The target was a ferritin-like domain-containing protein from Bacillota.

Target sequence: MTTLDQIIRLLNLDLSWEYAAMIQYIQHASMLTGPEYTAIIQEELQHAQAEHEHAVMLATKIQYLGGVPTVSVAEIKTSLDNAEMLRQDLQAEIDALTRYRQRIEQLEAMHLYDVALMIRQIALVEQEHIINLEKALGIRKVR

Starting minibinder sequence: RKKLNKAEAIALAQKAFAKVSNGESGLASDFVYVLDQAKASGEYSYETSDEMADLFFDFQVGDDEEQERFAKRILELLA

Folding the sequences together gives this model.
Amino acid sequence: MTTLDQIIRLLNLDLSWEYAAMIQYIQHASMLTGPEYTAIIQEELQHAQAEHEHAVMLATKIQYLGGVPTVSVAEIKTSLDNAEMLRQDLQAEIDALTRYRQRIEQLEAMHLYDVALMIRQIALVEQEHIINLEKALGIRKVR
Amino acid sequence: RKKLNKAEAIALAQKAFAKVSNGESGLASDFVYVLDQAKASGEYSYETSDEMADLFFDFQVGDDEEQERFAKRILELLA
């Protein structure tokens, strides 16, 4: 079972990835070019704003739990190819959803239900981002 | 943030459901707002809010039959 110190470390890992995602979306939005990507630029900026909101939520809860919110930024991916930028964003979102599913289980096992509900709310938005990116890439999912 | 009564929460949830079915963006934030207001209201237990979140998570990726079933269940929980 995860201790309070360990869950704070894991939430800080999540926070570092939220910072990275926000910056990555902003950077990709500025680099996307071509007429078929014009609408996607605005979606990337909206995704960046959502990641900012997630960072505020995580930082606030980390402080509430007695931790210190990290200022570390996780790995950011860049590309000169439009489709590759979107694939990098999609992979980051898939990885985030995987971490958040594990986080929810860990938090519920510790009876931190209000924090787990917060993470479920974040996960709902990240799933929407995945769906949007899949549509932008022309990926059809059987679900 | 504005507090929602039950009728307003149901209407906003239905708007979110329609956006998912239509492939529109912004749907998750509408439903997150419903969950946040449900928590703030004190009218819904954590278990009920958790169930609604899980149902919406599955709704987002469900087929037409699943979406109808999950949306119906969420509306029952909000009532």
């Amino acid at each position: 079972m995860t201790t309070l110190d360990q869950i704070i470390r894991l939430l800080n890992l999540d926070l570092s990835w939220e910072y990275a995602a926000m910056i990555q979306y902003i950077q990709h939005a500025s680099m996307l070019t071509g007429p078929e990507y014009t609408a996607i630029i605005q979606e990337e900026l909206q995704h960046a704003q959502a990641e900012h909101e997630h960072a505020v939520m995580l930082a606030t809860k980390i402080q509430y739990l007695g931790g210190v919110p990290t200022v570390s930024v996780a790995e950011i991916k860049t590309s000169l190819d439009n489709a590759e930028m979107l694939r990098q964003d999609l992979q980051a979102e898939i990885d985030a959803l995987t971490r958040y599913r594990q986080r929810i289980e860990q938090l519920e096992a510790m009876h931190l239900y209000d924090v787990a509900l917060m993470i479920r709310q974040i996960a709902l938005v990240e799933q929407e981002h995945i769906i949007n990116l899949e549509k932008a890439l022309g990926i059809r999912k059987v679900r | 943030r504005k507090k929602l009564n039950k009728a307003e929460a149901i209407a906003l949830a239905q708007k979110a459901f329609a956006k998912v079915s239509n492939g529109e963006s912004g749907l998750a934030s509408d439903f997150v707002y419903v969950l946040d207001q449900a928590k703030a209201s004190g009218e819904y237990s954590y278990e009920t809010s958790d169930e609604m979140a899980d149902l919406f998570f599955d709704f987002q990726v469900g087929d037409d039959e699943e979406q109808e079933r999950f949306a119906k269940r969420i509306l029952e929980l909000l009532a």

Every structure and outcome described here was predicted by computation, and none was measured.

The first variant put leucine in place of Asp36 and phenylalanine in place of Tyr46 in the binder, for a predicted loss against the starting design. Asp36, in helix 2, had only grazed target Gln121, whereas Tyr46, in helix 3, had hydrogen-bonded to target Glu108 and the backbone of Tyr113. The variant could not be placed reliably on the target. Phenylalanine lacks the hydroxyl for those bonds, a plausible cause, although neither mutation was tested alone.

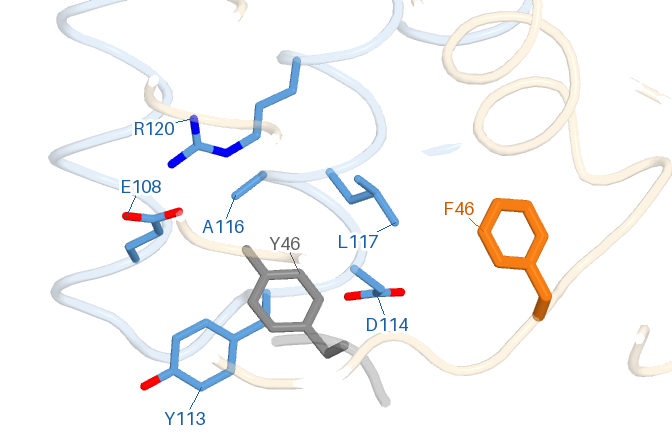
Phenylalanine (orange) in place of Tyr46 (gray), laid onto the earlier pose, with target residues including Glu108 and Tyr113 in blue. Throughout, dashed lines are the polar contacts of just the one model drawn; a bond that most other predictions lack is treated as absent in the text.

Valine in place of both Lys39 and Tyr46 was inferior by the score. Lys39, in helix 2, had lightly brushed target Asp114 and Leu117. No dependable complex emerged, perhaps because valine at position 46 could reproduce neither the tyrosine's hydrogen bonds nor its reach to target Tyr113 and Leu117.

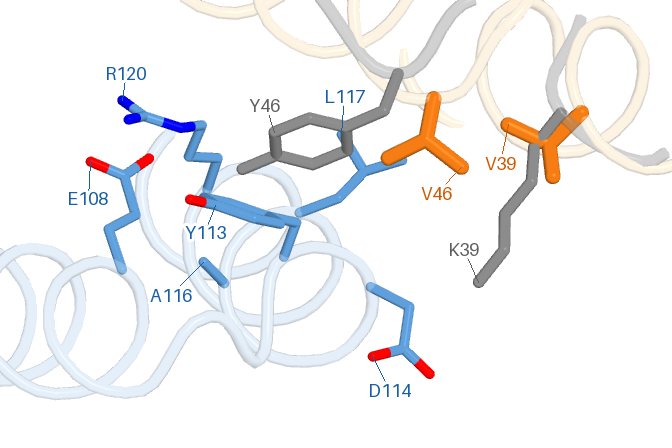
Valines in place of Lys39 and Tyr46, with target Glu108, Tyr113, Asp114 and Leu117.

Isoleucine in place of Leu35, in helix 2, gave a predicted loss. The leucine had made only marginal contact with target Gln121 and Leu124, yet its isomer left the binding mode uncertain. The contacts did not explain this result.

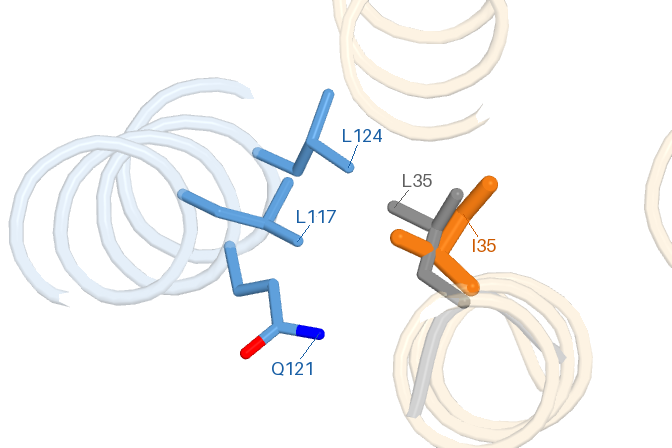
Isoleucine in place of Leu35, laid onto the earlier pose beside target Gln121 and Leu124.

A variant with isoleucine in place of Ala53 and tyrosine in place of Asp54 proved inferior by the score. Both helix 3 residues had engaged target Arg120, the alanine through packing and the aspartate through a salt bridge. Added bulk, lost charge or both may explain why no convincing complex was obtained.

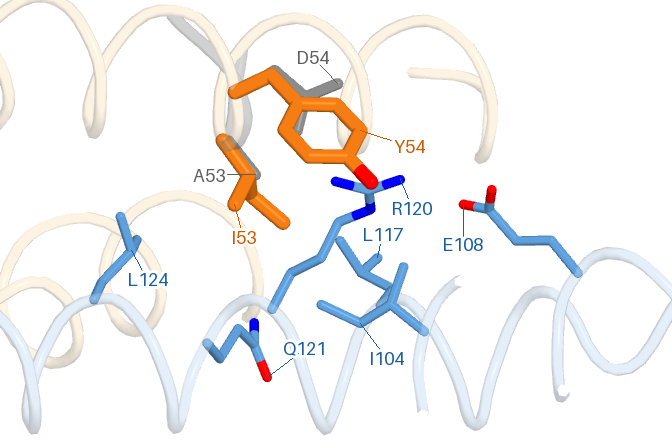
Isoleucine and tyrosine in place of Ala53 and Asp54, laid onto the earlier pose near target Arg120.

A predicted loss also followed arginine in place of Ala53 with glutamate in place of Asp63. Asp63, in a binder loop, had scarcely reached target Arg143. The new contacts were unresolved, but a large cation at position 53 might have crowded and repelled target Arg120. The starting sequence remained the working design.

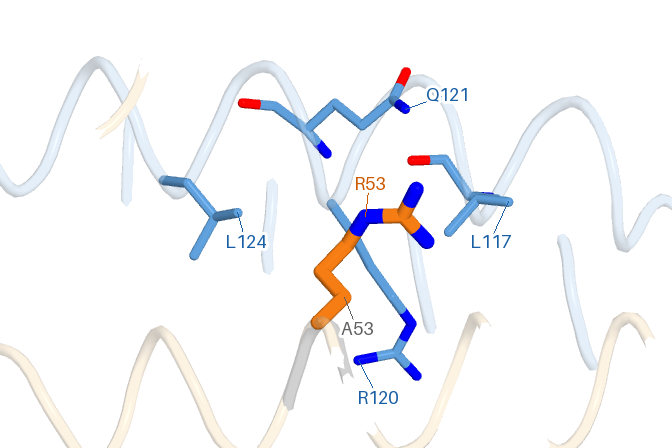
Arginine in place of Ala53, laid onto the earlier pose near target Arg120 and Leu124.

Alanine in place of Asp50, in helix 3, produced a large predicted gain and was carried forward. The aspartate had formed a salt bridge with target Arg120 but also lay near the negatively charged Glu108. Alanine kept the packing against Arg120, so relief of repulsion apparently outweighed the lost bridge. Elsewhere, binder Lys39 gained a salt bridge to target Asp114 and contact with Leu117, while binder Tyr46 settled against target Ala116.

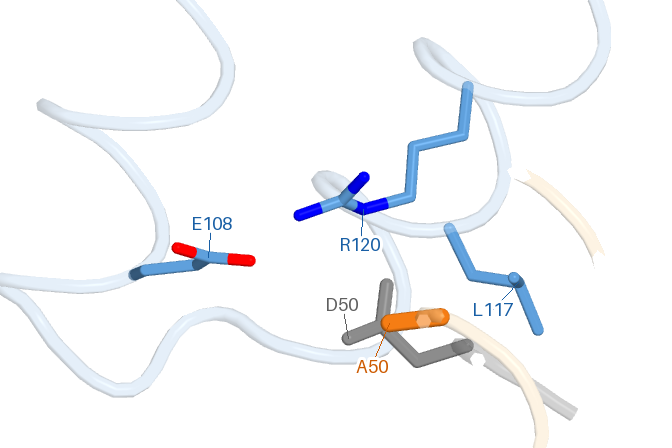
Alanine in place of Asp50, with target Glu108, Leu117 and Arg120.

Against this new working design, glutamate in place of Phe31 with aspartate in place of Phe57 was far inferior by the score. Phe31, in helix 2, had hardly met target Leu124, but Phe57, in helix 3, had lain against target Leu97, Arg101, Ala123, Leu124 and Gln127. The variant had no well-defined placement. A short acid probably suited that partly nonpolar patch poorly, and losing Phe31 may have disturbed the binder's own fold.

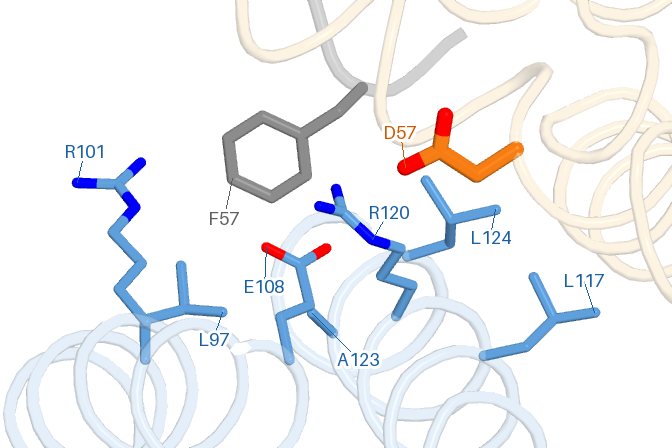
Aspartate in place of Phe57, laid onto the earlier pose among target Leu97, Ala123 and Leu124.

Tryptophan in place of Asp36 and glycine in place of Gln60 brought a large predicted loss. In the working design, Asp36 hydrogen-bonded to target Gln121, and Gln60 to target Gln127 and the Leu124 backbone. No trustworthy complex resulted. Removing these polar side chains could have been responsible, as could the bulk of tryptophan or a loosening of helix 3 by glycine.

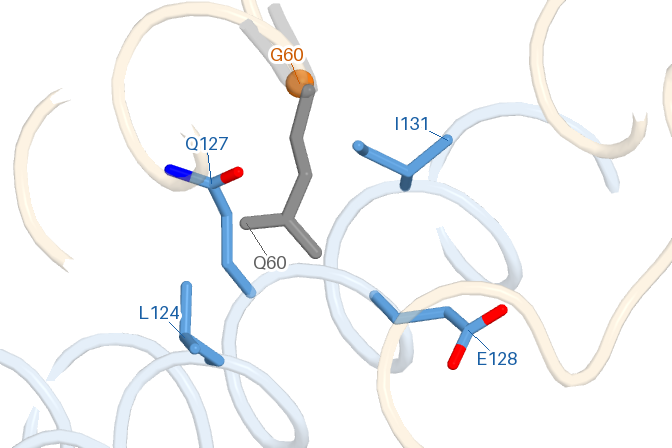
Glycine in place of Gln60, with target Leu124, Gln127, Glu128 and Ile131.

With tyrosine in place of Asp54 and glutamine in place of Phe57, the binder was far inferior by the score. It gave up both the charge that paired with target Arg120 and the ring that covered target Leu97, Ala123 and Leu124. Its position became uncertain, and either change could have contributed.

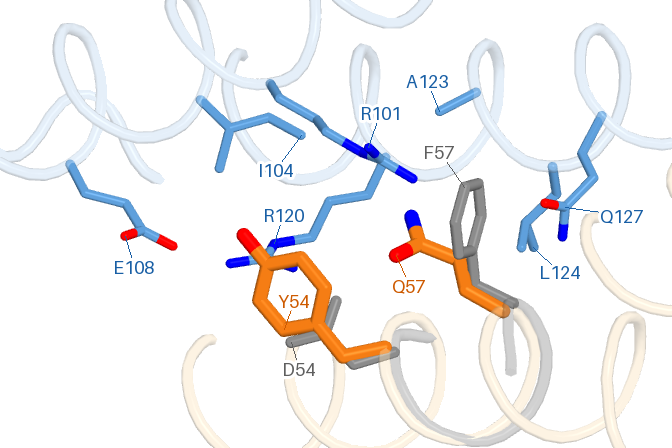
Tyrosine and glutamine in place of Asp54 and Phe57, laid onto the earlier pose near target Arg120 and Leu124.

Methionine in place of both Phe57 and Gln60 yielded a predicted gain and became the working design. Met57 retained contact with target Ala123, Leu124 and Gln127, though not Leu97 or Arg101. Met60 gave up the glutamine's hydrogen bonds and rested against target Leu124 and Gln127, suggesting that nonpolar packing could serve there. Binder Lys39 also moved clear of the like-charged target Lys61. Neither mutation could be credited individually.

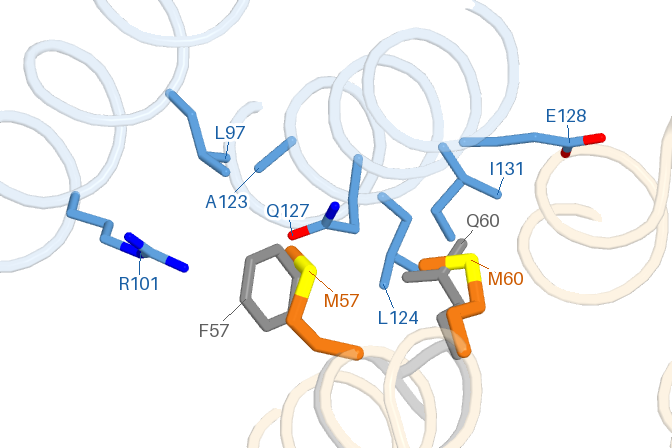
Methionines in place of Phe57 and Gln60, with target Ala123, Leu124 and Gln127.

Methionine in place of Lys39 with serine in place of Gly62 left the score essentially unchanged and was not kept. Met39 exchanged the salt bridge to target Asp114 for packing against Leu117, possibly an even trade. Loop position 62 made no persistent target contact with either residue.

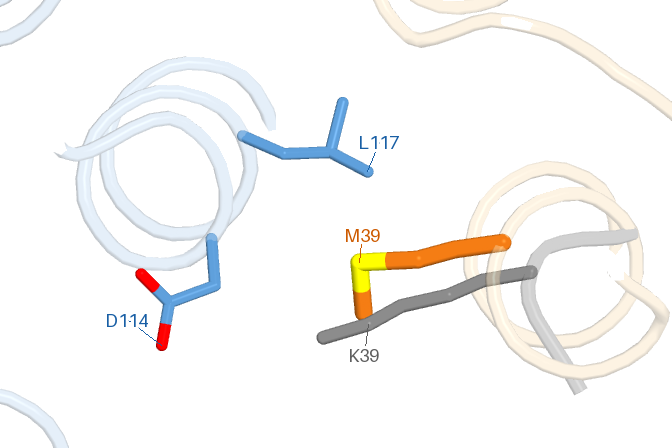
Methionine in place of Lys39, with target Asp114 and Leu117.

Alanine in place of Val32 with valine in place of Glu66 was about level by the score and was set aside. In helix 2, Ala32 still touched target Gln121 and added a backbone hydrogen bond to it, perhaps offsetting the bond lost by binder Asp36. Position 66, in helix 4, had no consistent partner before or after.

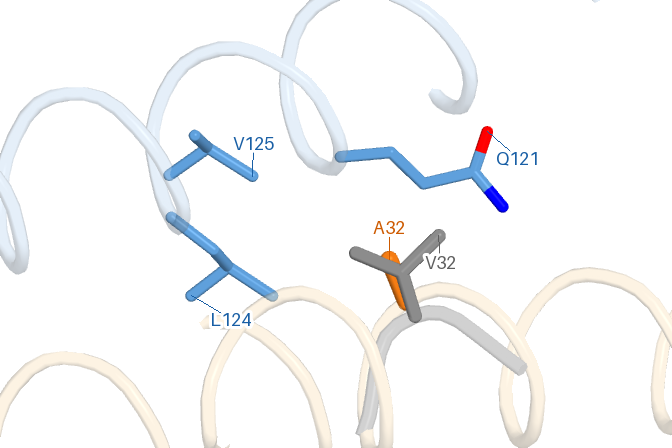
Alanine in place of Val32, with target Gln121, Leu124 and Val125.

The variant carrying glycine in place of Leu27 and phenylalanine in place of Met57 was superior by the score and became the working design. Gly27, in helix 2, lost the leucine's packing against target Glu128 but preserved the backbone hydrogen bond, which requires no side chain. The restored Phe57 reached target Leu97 again. That wider coverage may have helped, although the two effects were not separated.

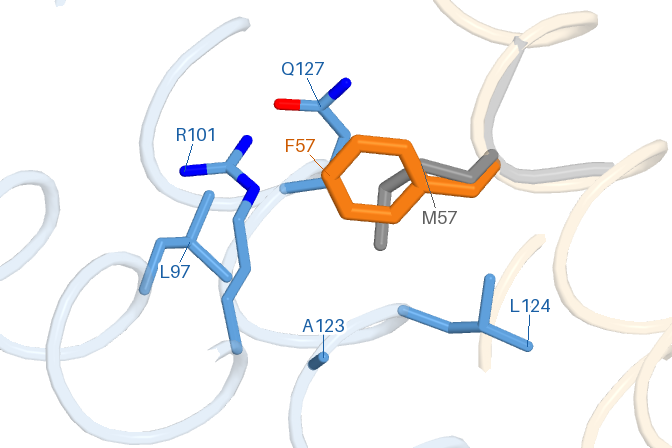
Phenylalanine in place of Met57, with target Leu97, Ala123, Leu124 and Gln127.

Leucine in place of Phe57 gave neither a predicted gain nor a loss, and phenylalanine stayed. Leucine held target Leu124 and Gln127 while releasing Leu97 and Ala123, and binder Ala28 recovered a backbone hydrogen bond to target Glu128. Hydrophobic character thus seemed more important here than the ring or its reach to Leu97.

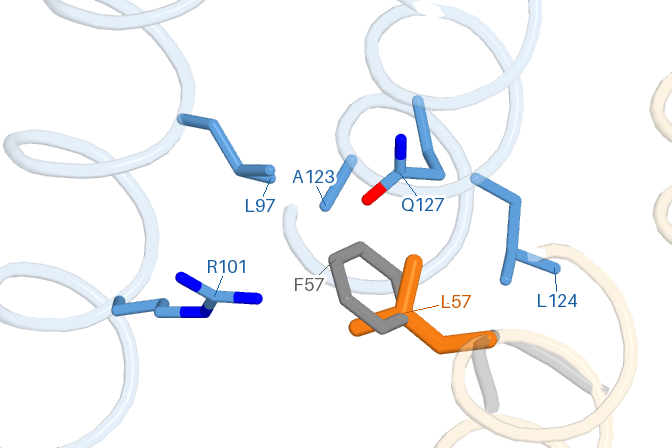
Leucine in place of Phe57, with target Leu97, Ala123, Leu124 and Gln127.

The score hardly moved with proline in place of Asp63 and glycine in place of Asp64, and neither was adopted. Position 63 still only skimmed target Arg143, while position 64, in helix 4, lost its salt bridge to that residue. The bridge was either dispensable or offset by new contacts, including a backbone hydrogen bond from binder Gly23 to target Lys135.

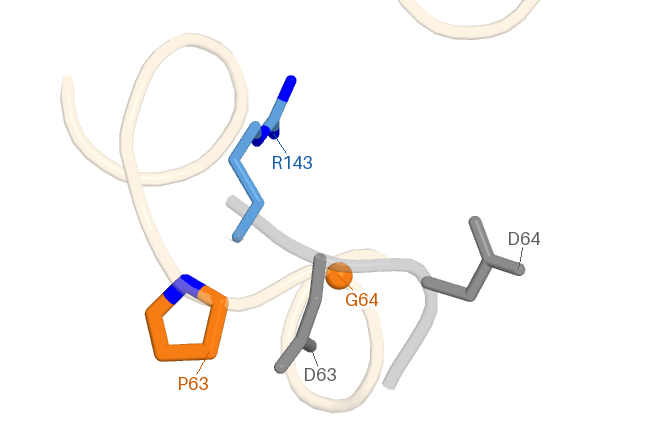
Proline and glycine in place of Asp63 and Asp64, with target Arg143.

Leucine in place of Val32 with serine in place of Ala50 caused a large predicted loss. Leu32 kept contact with target Gln121 but not Leu124, and Ser50 still lay against target Arg120. Binder Ala28 lost its packing against target Leu124 and Val125, as did binder Lys39 against target Leu117. The longer leucine may have wedged helix 2 away, although serine, which favors helices less than alanine, could also have contributed.

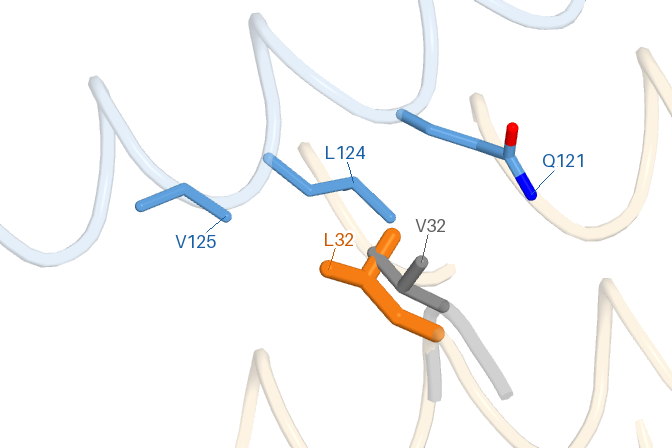
Leucine in place of Val32, with target Gln121, Leu124 and Val125.

Asparagine in place of Gly27 with glutamate in place of Ala28 was far inferior by the score. Gly27 had bonded through its backbone to target Glu128, and Ala28 had nestled against target Leu124, Val125 and Glu128. No reliable arrangement was found, plausibly because glutamate was too large for that space and repelled Glu128, though the asparagine could not be excluded.

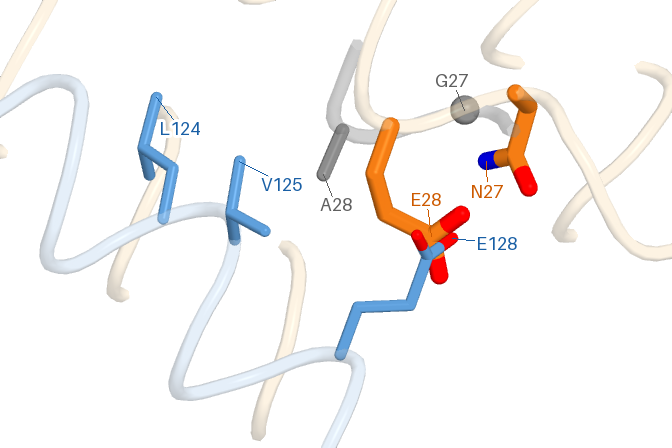
Asparagine and glutamate in place of Gly27 and Ala28, laid onto the earlier pose near target Val125 and Glu128.

Methionine in place of Phe56 with leucine in place of Phe57 roughly matched the working design by the score and was not retained. In helix 3, Met56 preserved the contact with target Leu124, and Leu57 covered target Ala123, Leu124 and Gln127 but not Leu97. Nonaromatic hydrophobic side chains again appeared adequate.

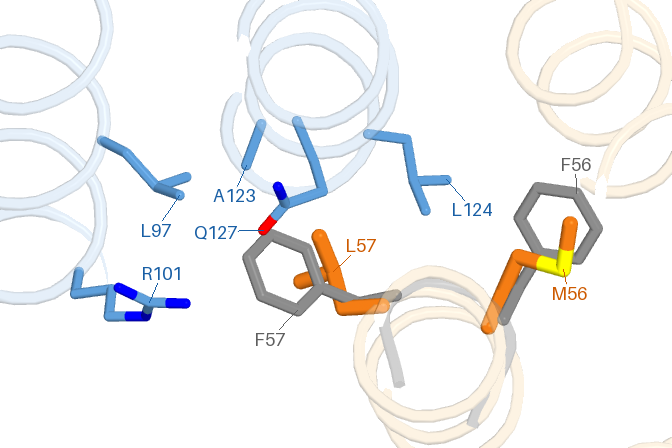
Methionine and leucine in place of Phe56 and Phe57, with target Ala123, Leu124 and Gln127.

The best design overall carried glycine in place of Leu27, alanine in place of Asp50 and methionine in place of Gln60. It was far superior to the start by the score, and its interface was predicted with confidence.

Final sequence: RKKLNKAEAIALAQKAFAKVSNGESGGASDFVYVLDQAKASGEYSYETSAEMADLFFDFMVGDDEEQERFAKRILELLA

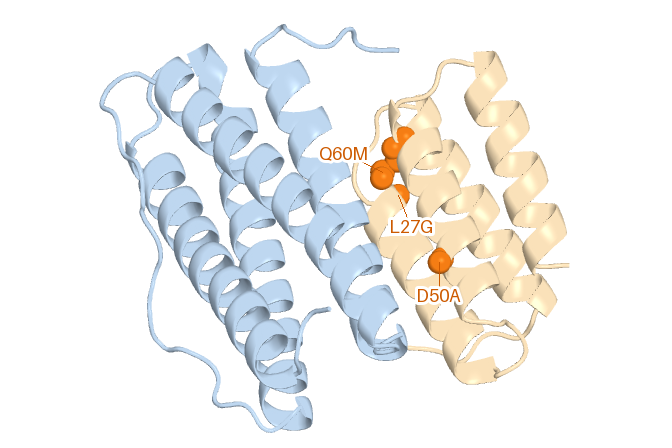
The final complex, with the target pale blue, the binder pale orange and side chains that differ from the start as orange spheres.

Taken together, the predictions favored a binder that presented small residues from helix 2 and larger hydrophobic ones from helix 3 around target Leu124. The backbones of binder Gly26 and Gly27 bonded to target Glu128, with alanine at binder position 28 and valine or alanine at 32 allowing a close approach. Binder positions 56 and 57 accepted phenylalanine or a sizeable aliphatic side chain, and methionine suited position 60.

Around target Arg120, the predictions favored alanines at binder positions 50 and 53, a salt bridge from Asp54 and hydrogen bonds from Tyr46. The salt bridges of binder Lys39 and Asp64 appeared replaceable. The clearest feature to avoid was an acid at binder position 50, beside target Glu108, and isoleucine at 35 was also disfavored on its own. Paired mutations argued, less directly, against bulk at binder positions 28, 32 and 53, polar residues at 57, and the removal of Tyr46, Asp54 or Asp36.